The target is a TfoX N-terminal domain-containing protein from Catenulispora.

Target sequence: MSATQERFAELVARYLGVEGVTCPGTEPGARGFGRGGLKVNGKLFAMVSQDRLVLKLPSERVDQLSADGAGDRFDPRKNGVEMREWLVVDPDSDVDWERLAEEARVFVGAGGK

Starting binder: DLERIIREFEKFLERKLKREDPQYYREVKRLFRMILQSGDPSKRVFRQVVDNLFRRFKNDPEFQRLYRRYLRVRNQ

In silico complex, binder last:
């Protein structure tokens, strides 16, 4: 289990029993997929993709975090079409995953995309 | 010894939660499986799970016995 997968599992454990929050899908260590994500009311707010934490946040927050060096906008197809409300966290950054994941949960739970 | 205590928590959860709160049970069991499948089980993940269970089961005598055993293993 990678350090990212272990740290994400720790996040999942923090959300156990939180109303509306589930982690359906495959196991976080499922052969590098990172598919098992955290959902609030059925909507994805955190996941692991290509061994990096990916969070759904307001586009302005993503831009701020990117400018601060914490990550980049998610471009899953590598074609320049970026998903403006998704941050790929830089694993070398010193950001607080728990705080950012909670921001994502609140954003998505309040009616984000 | 960590693997043994994790399996004891899993048996406890099956008795207490499988029928009463199956979604919570499934999510905890998934985390336990992931920890046990690691060649070097994650103590941080397990500690977070036990802290979560403590909030729910701190007054259950069976849980209290398991928790004391967990603390002895953790402090070793």
């Amino acid at each position: 289990m990678s350090a990212t997968q272990e740290r994400f599992a720790e996040l999942v454990a923090r959300y156990l029993g939180v109303e509306g929050v589930t982690c359906p899908g495959t196991e976080p260590g499922a052969r590098g997929f990172g598919r098992g994500g955290l959902k609030v009311n059925g909507k994805l707010f955190a996941m692991v993709s290509q061994d990096r934490l990916v969070l759904k946040l307001p586009s302005e927050r993503v831009d701020q975090l990117s400018a601060d060096g914490a990550g980049d906008r998610f471009d899953p197809r590598k074609n320049g079409v970026e998903m403006r409300e998704w941050l790929v966290v830089d694993p070398d950054s010193d950001v607080d995953w728990e705080r950012l994941a909670e921001e994502a949960r609140v954003f998505v739970g309040a009616g984000g995309k | 010894d960590l693997e043994r205590i994790i399996r004891e928590f899993e048996k406890f959860l099956e008795r207490k939660l499988k029928r009463e709160d199956p979604q919570y049970y499934r999510e905890v069991k998934r985390l336990f499986r992931m920890i046990l499948q690691s060649g070097d089980p994650s103590k941080r993940v397990f500690r977070q799970v036990v802290d979560n269970l403590f909030r729910r089961f701190k007054n259950d005598p069976e849980f209290q016995r398991l928790y004391r055993r967990y603390l002895r293993v953790r402090n070793q």

None of these binders was made or tested; the structures and binding effects are all computed predictions.

## Step 1: V28Q + R30A

Both mutations lay in binder helix 2, where V28 rested against target L16 and R30 only grazed target P24 and G25. The variant was a far poorer predicted binder, and the starting design remained the running best. It could not be placed reliably on the target. A longer, polar glutamine may have suited the leucine surface badly, though the two mutations were not separated.

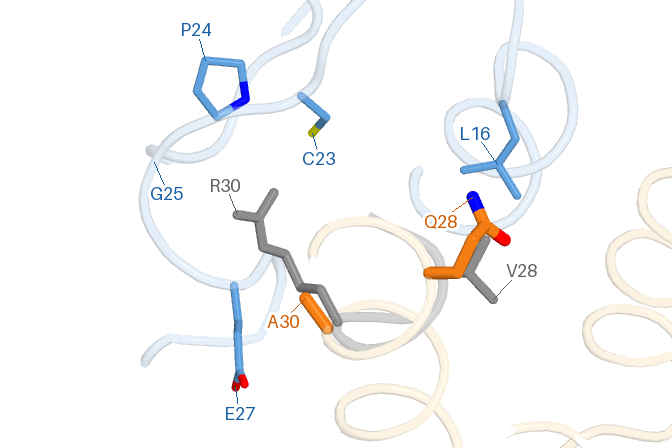
V28Q + R30A laid onto the earlier pose near target L16, P24 and G25, with old side chains gray, new ones orange and target residues blue. Dashes in these pictures mark polar contacts in a single prediction; the text counts only contacts that most of the models share.

## Step 2: E3K + S38Q

Neither E3, in binder helix 1, nor S38, in the loop after helix 2, had a persistent contact with the target. The pair was predicted to improve binding and became the running best. Binder K3 still made no lasting contact, but Q38 lay against target M1 and hydrogen-bonded to its backbone, while binder Q48 picked up target E10. Glutamine's extra reach is the likelier explanation, although it was not tried alone.

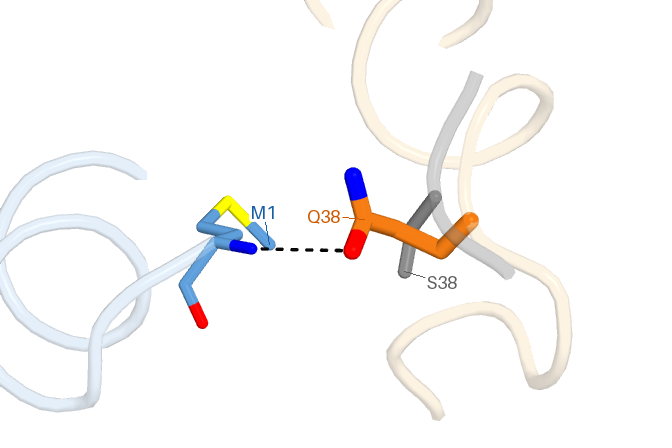
S38Q beside target M1.

## Step 3: Q38A + N52K

This step replaced binder Q38, the partner of target M1, and helix 3 residue N52, which touched target L16 and hydrogen-bonded to the backbone of A13 and L16. Predicted affinity was lower, so neither mutation was kept. Binder A38 lost hold of target M1, and binder K52 bonded to the target backbone at R14 and L16. Binder Q48 also lost its hydrogen bond to target R14 and its contact with A13. Either the shortened loop side chain or a helix 3 disturbed by the longer lysine could account for this.

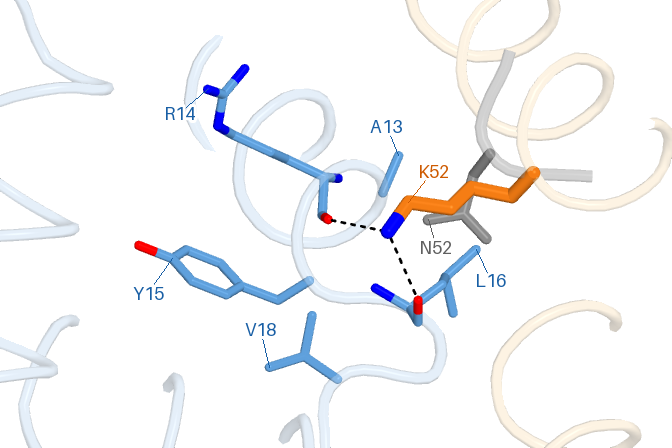
N52K with target A13, R14 and L16.

## Step 4: Y24N + Q48F

In binder helix 2, Y24 covered target L16 and G17. In helix 3, Q48 lay across target E10, A13 and R14, with a hydrogen bond to the arginine. Changing both was predicted to impair binding severely, and the running best stood. No trustworthy arrangement of the complex emerged. Losing the tyrosine ring could have mattered, as could crowding a bulky phenylalanine between charged target side chains.

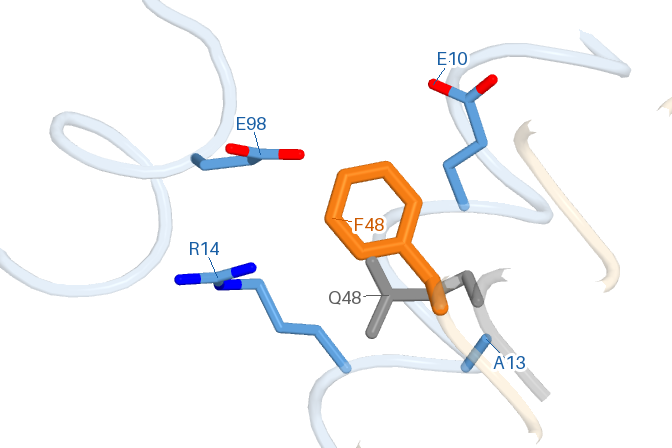
Q48F with target E10, A13 and R14.

## Step 5: Q23H + R44F

Binder Q23, in helix 2, just brushed target T22. Binder R44, in helix 3, formed a salt bridge with target E10 despite the nearby positive charge of target R7. Predicted affinity was much lower, and the variant was dropped.

The binder shifted, with H23 on target G17 and F44 on target M1, E6 and A9. Although other contacts formed, binder L31 left target V12 and A13, and binder V28 left target L16. The salt bridge may have helped hold the helices in register, which a phenyl ring could not do in the same way.

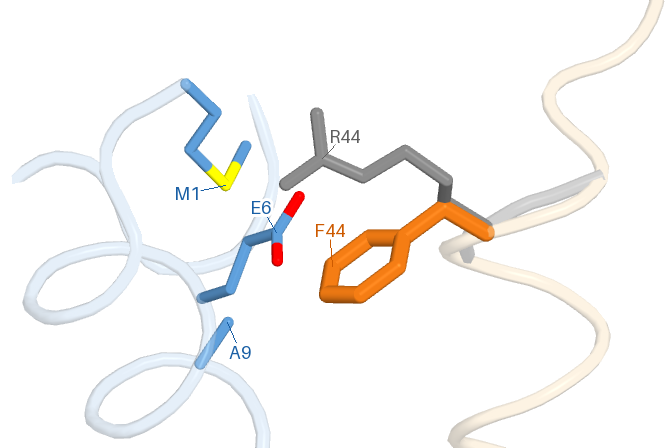
R44F near target M1, E6 and A9, with the old binder laid onto the new pose.

## Step 6: N52D + R55M

These mutations fell in binder helix 3, where N52 hydrogen-bonded to the target backbone at A13 and L16, and R55 made glancing contact with target R14. Together they were predicted to be very harmful and were not carried forward. There was no dependable pose to inspect. Aspartate has nearly the shape of asparagine but cannot donate its hydrogen bonds, so a negative charge facing backbone carbonyls is a plausible cause.

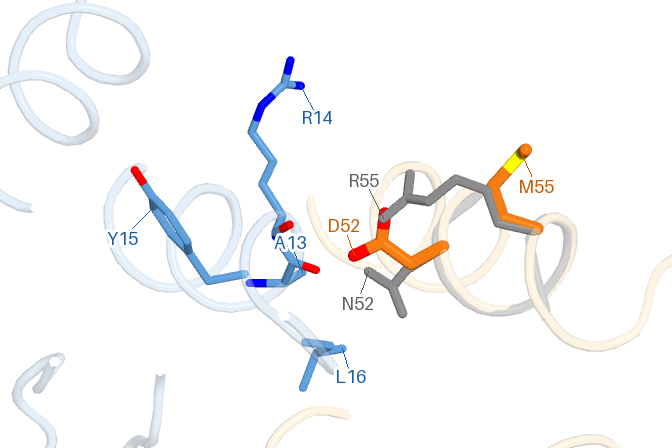
N52D + R55M laid onto the earlier pose beside target A13, R14 and L16.

## Step 7: V28A

A single mutation shortened binder V28, the helix 2 residue resting on target L16. The result was a better predicted binder and the new running best. Binder A28 now scarcely reached that leucine, and binder E27 gained contact with target T22. Some packing disappeared, including binder M34 against target A9 and binder V45 against target E6. The gain belongs to V28A, but the contacts do not readily explain it; perhaps the smaller side chain let helix 2 settle more comfortably.

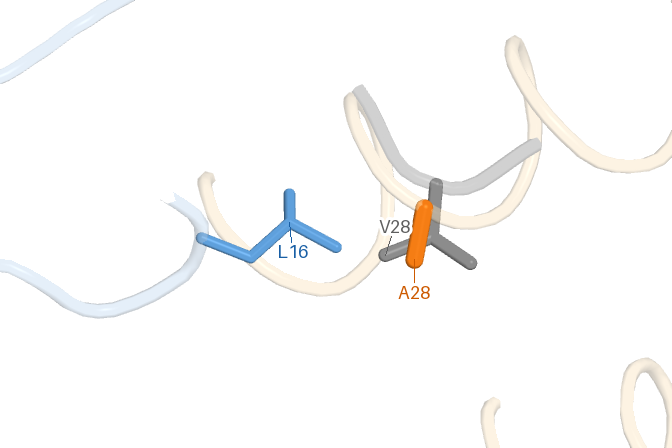
V28A beside target L16.

## Step 8: A28D + L31K

In binder helix 2, A28 sat at the edge of target L16, while L31 occupied a nonpolar patch formed by target A9, V12, A13 and F33. The pair was predicted to impair binding greatly, leaving the running best unchanged. The variant found no well-defined position on the target. Burying a charge without a partner costs its hydration, and either new side chain probably faced that penalty here.

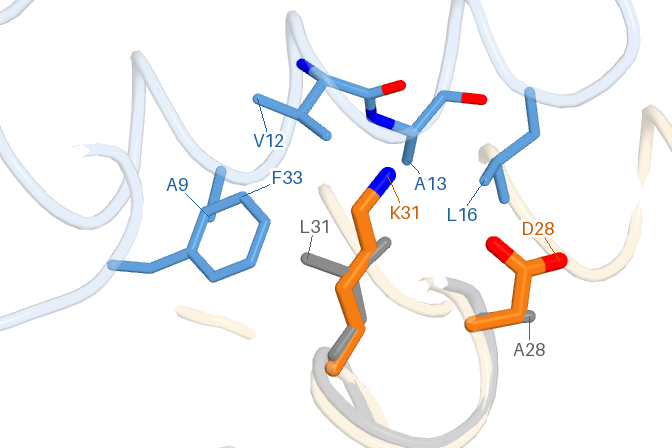
A28D + L31K laid onto the earlier pose with target A9, V12, A13, L16 and F33.

## Step 9: Q48A + Q64R

Binder Q48 at this point leaned from helix 3 onto target A13 and R14, whereas Q64, in helix 4, had no regular target partner. Predicted affinity was higher, and both mutations entered the running best. Binder A48 sat against target E10, binder R44 added contact with target E6, and R64 stayed off the interface. A small residue at 48 may let helix 3 approach more easily. That would fit the phenylalanine result in step 4, though neither step isolated this position.

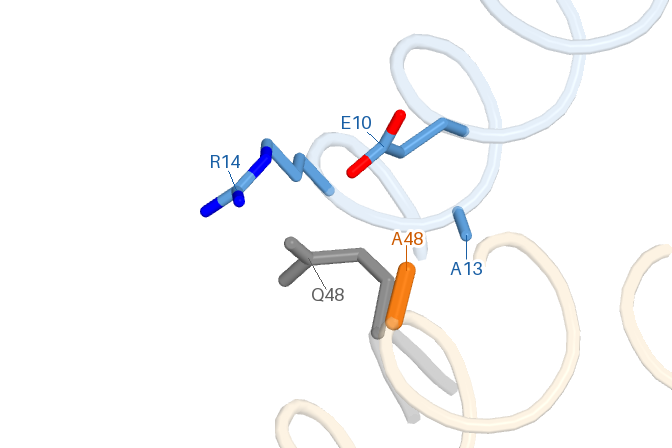
Q48A with target E10, A13 and R14.

## Step 10: Y24S + E27T

In binder helix 2, Y24 lay over target L16 and G17, and E27 hydrogen-bonded to the backbone of target C23. The changes were predicted to be harmless but brought no gain, so the running best was retained. Binder S24 bonded to the backbone of target G17, and binder T27 met target L16. These new contacts may have offset the lost ones. The tyrosine ring appeared dispensable here, which casts more suspicion on Q48F in step 4.

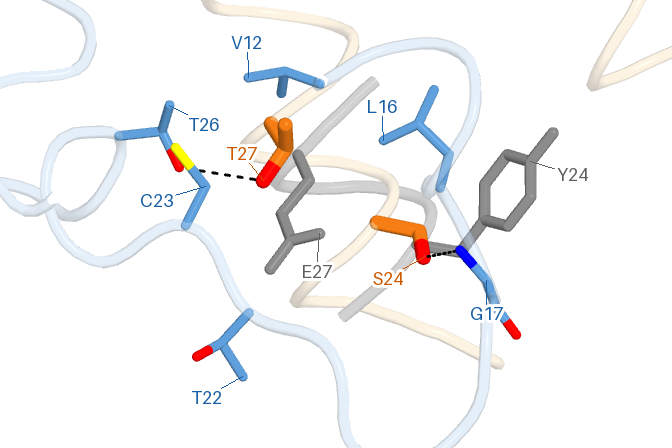
Y24S + E27T with target L16, G17 and C23.

## Step 11: A28W + S42R

Binder A28 made only marginal contact with target L16, while S42, in the loop before helix 3, sat against target E6 and hydrogen-bonded to it. This variant was a poorer predicted binder and was set aside.

Binder W28 did reach target L16, but binder L31 lost target A9 and V12, and binder E27 lost its bond to target C23. Binder R42 lay against target M1 rather than pairing with the acidic E6. The tryptophan may have wedged helix 2 away, and losing the serine's hydrogen bond may have added to the cost.

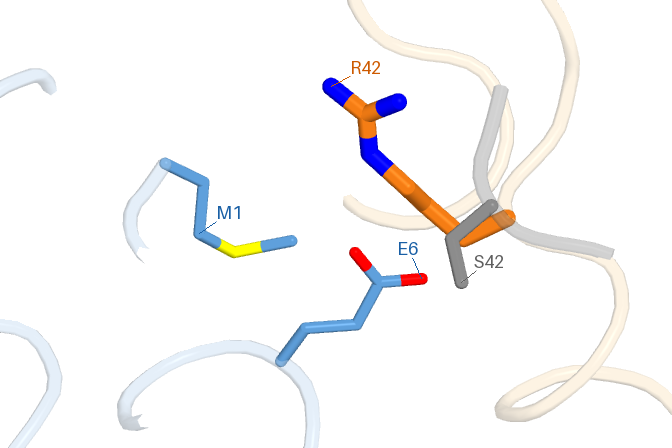
S42R with target M1 and E6.

## Step 12: R30V + F57L

Binder R30, in helix 2, skimmed target C23, P24 and T26, and F57, in helix 3, had no sustained target contact. The pair was predicted to be helpful and became the running best. Binder V30 nestled against target G25, T26 and F33, while L57 remained outside the interface. Binder L31 also gained target L16, and binder M34 gained target G32. A compact nonpolar side chain probably fitted this target loop better than a long, charged one, although an indirect effect of F57L cannot be excluded.

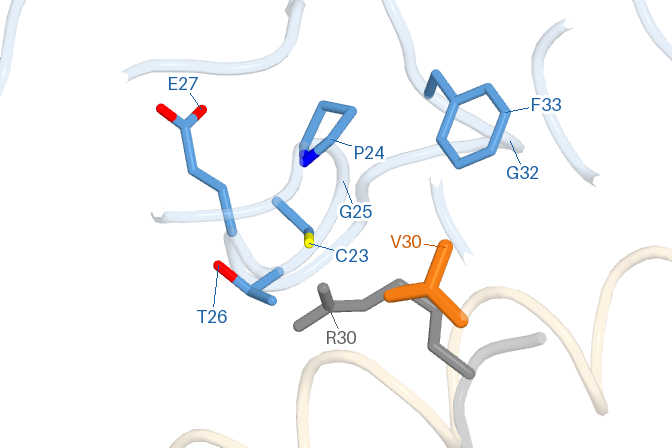
R30V with target G25, T26, G32 and F33.

## Step 13: Q23K

Binder Q23, in helix 2, was by now hydrogen-bonded to the backbone of target V21. With lysine there, predicted affinity was about the same, and the running best kept its glutamine. Binder K23 also bonded to that backbone, while binder E27 lost contact with target T22. Both side chains are flexible hydrogen-bond donors, which may be why either served.

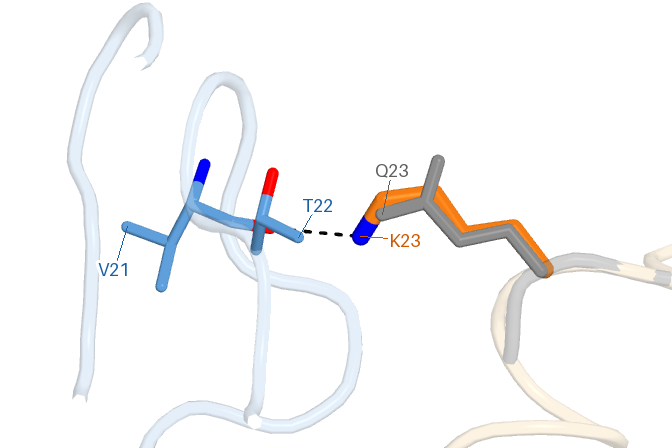
Q23K beside target V21 and T22.

## Step 14: I5V + Y24M

Binder I5, in helix 1, had no consistent target contact, and Y24 still covered target L16 and G17. The mutations were predicted to leave binding essentially unchanged and were not adopted. Binder M24 covered the same target residues, and V5 stayed uninvolved. As in step 10, position 24 seemed not to need an aromatic ring.

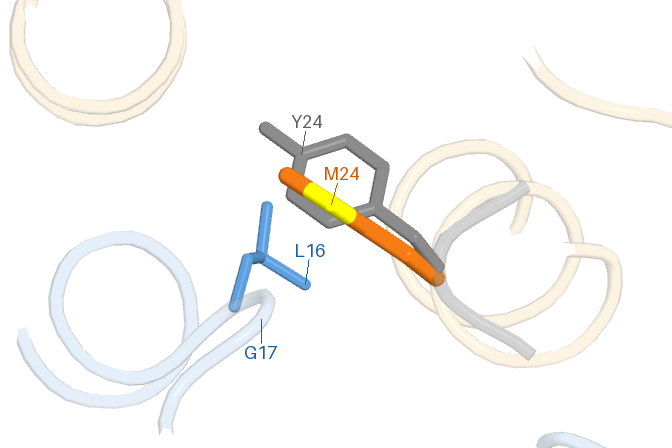
Y24M with target L16 and G17.

## Step 15: R33E + M34R

Further along binder helix 2, R33 lightly touched target A30, and M34 rested on target G32 and F33. The pair was predicted to be harmful, and the running best held. Binder E33 had no stable contact, and R34 left the target loop for M1. Losing methionine's nonpolar contact with the phenylalanine ring is the more evident cause, though the charge reversal at binder position 33 may have contributed.

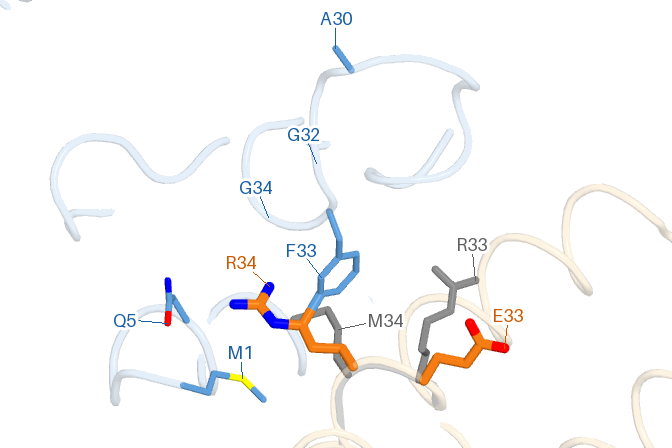
R33E + M34R with target M1, A30, G32 and F33.

## Step 16: E27I + S42Y

Binder E27 lay along target T22, C23 and T26, hydrogen-bonding to the C23 backbone, and binder S42 bonded to target E6. Replacing both gave a much poorer predicted binder, which was discarded.

Binder I27 touched target L16, C23 and T26 without the hydrogen bond, and Y42 found no lasting partner. Binder V30, M34 and A48 lost target G25, G32 and E10, respectively. Tyrosine was probably too large for the serine's place, and losing both polar anchors may have loosened the interface.

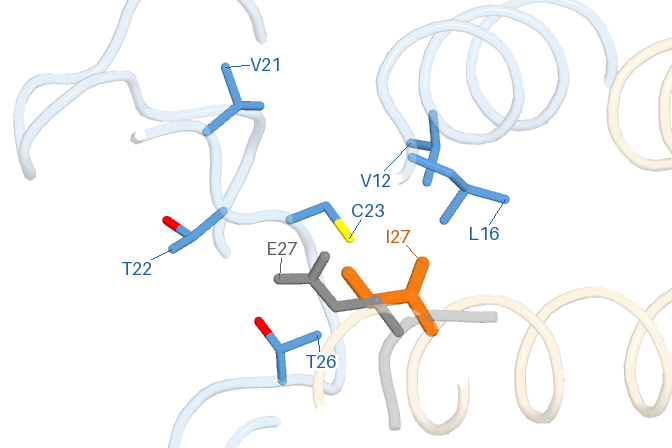
E27I with target L16, T22, C23 and T26.

## Step 17: E27I + R55Y

The same replacement of binder E27, the partner of target C23, was combined with a mutation of helix 3 residue R55, which hardly reached target R14. Predicted affinity was lower, so the running best stayed.

Binder I27 touched target L16 and T26, and Y55 made no persistent contact. Binder R26 gained a salt bridge to the target's own E27, but binder V30 lost target G25 and F33, and binder L31 lost target L16. Both E27I variants thus disturbed helix 2 packing, which implicates isoleucine without isolating it. The larger loss in step 16 suggests that S42Y cost more than R55Y.

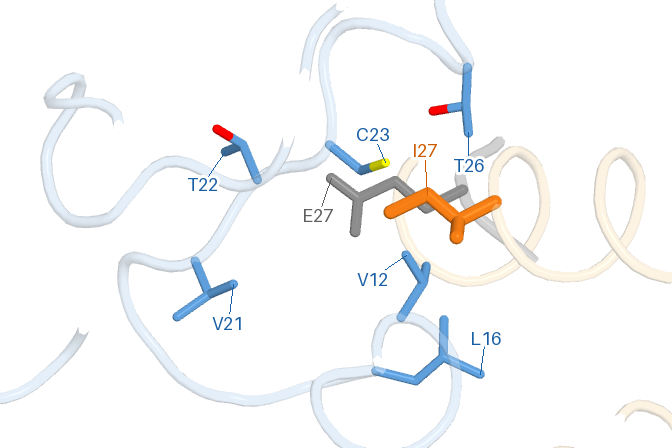
E27I with target V12, L16, C23 and T26.

## The final design and the target's preferences

The overall best design came from step 12 and carried E3K + V28A + R30V + S38Q + Q48A + F57L + Q64R. It was a far better predicted binder than the starting design, and its interface was modelled with confidence.

Final binder: DLKRIIREFEKFLERKLKREDPQYYREAKVLFRMILQQGDPSKRVFRAVVDNLFRRLKNDPEFRRLYRRYLRVRNQ

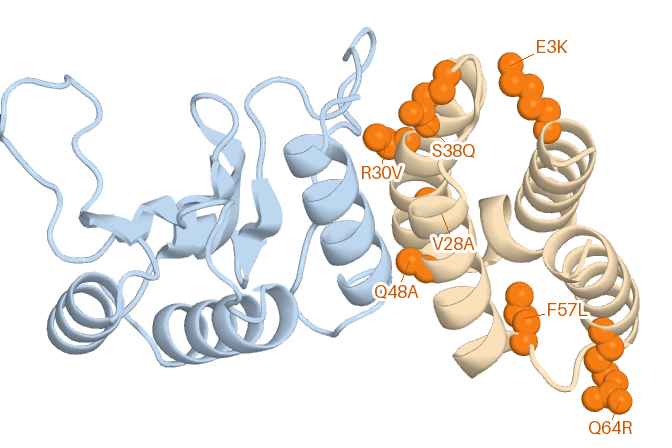
The final complex, with the target pale blue, the binder pale orange and side chains that differ from the start as orange spheres.

The predictions favored a nonpolar center on binder helix 2: L31 against target A9, V12, A13, L16 and F33, with V30 and M34 on the target loop spanning G25 to F33. Beside it, they favored small residues, with alanine at binder position 28 and, less certainly, at 48. Variants with charge at 28, 31 or 34, or bulk at 28 or 48, all fared worse, although each carried a second mutation.

Around that center, the favored design kept polar anchors. These were a small hydroxyl at binder 42 for target E6, arginine at 44 for target E10, and asparagine at 52 for the target backbone at A13 and L16. Binder V45 packed against target E6 and A9, and glutamine at 38 reached target M1. Glutamate at binder 27 bonded to the backbone of target C23; threonine was tolerated there alongside Y24S, but isoleucine looked best avoided. Binder positions 23 and 24 offered the most freedom, accepting lysine at 23 and methionine or serine at 24 in the combinations tried. By contrast, the predictions argued against large side chains at 42, phenylalanine at 44, and a charge of either sign at 52.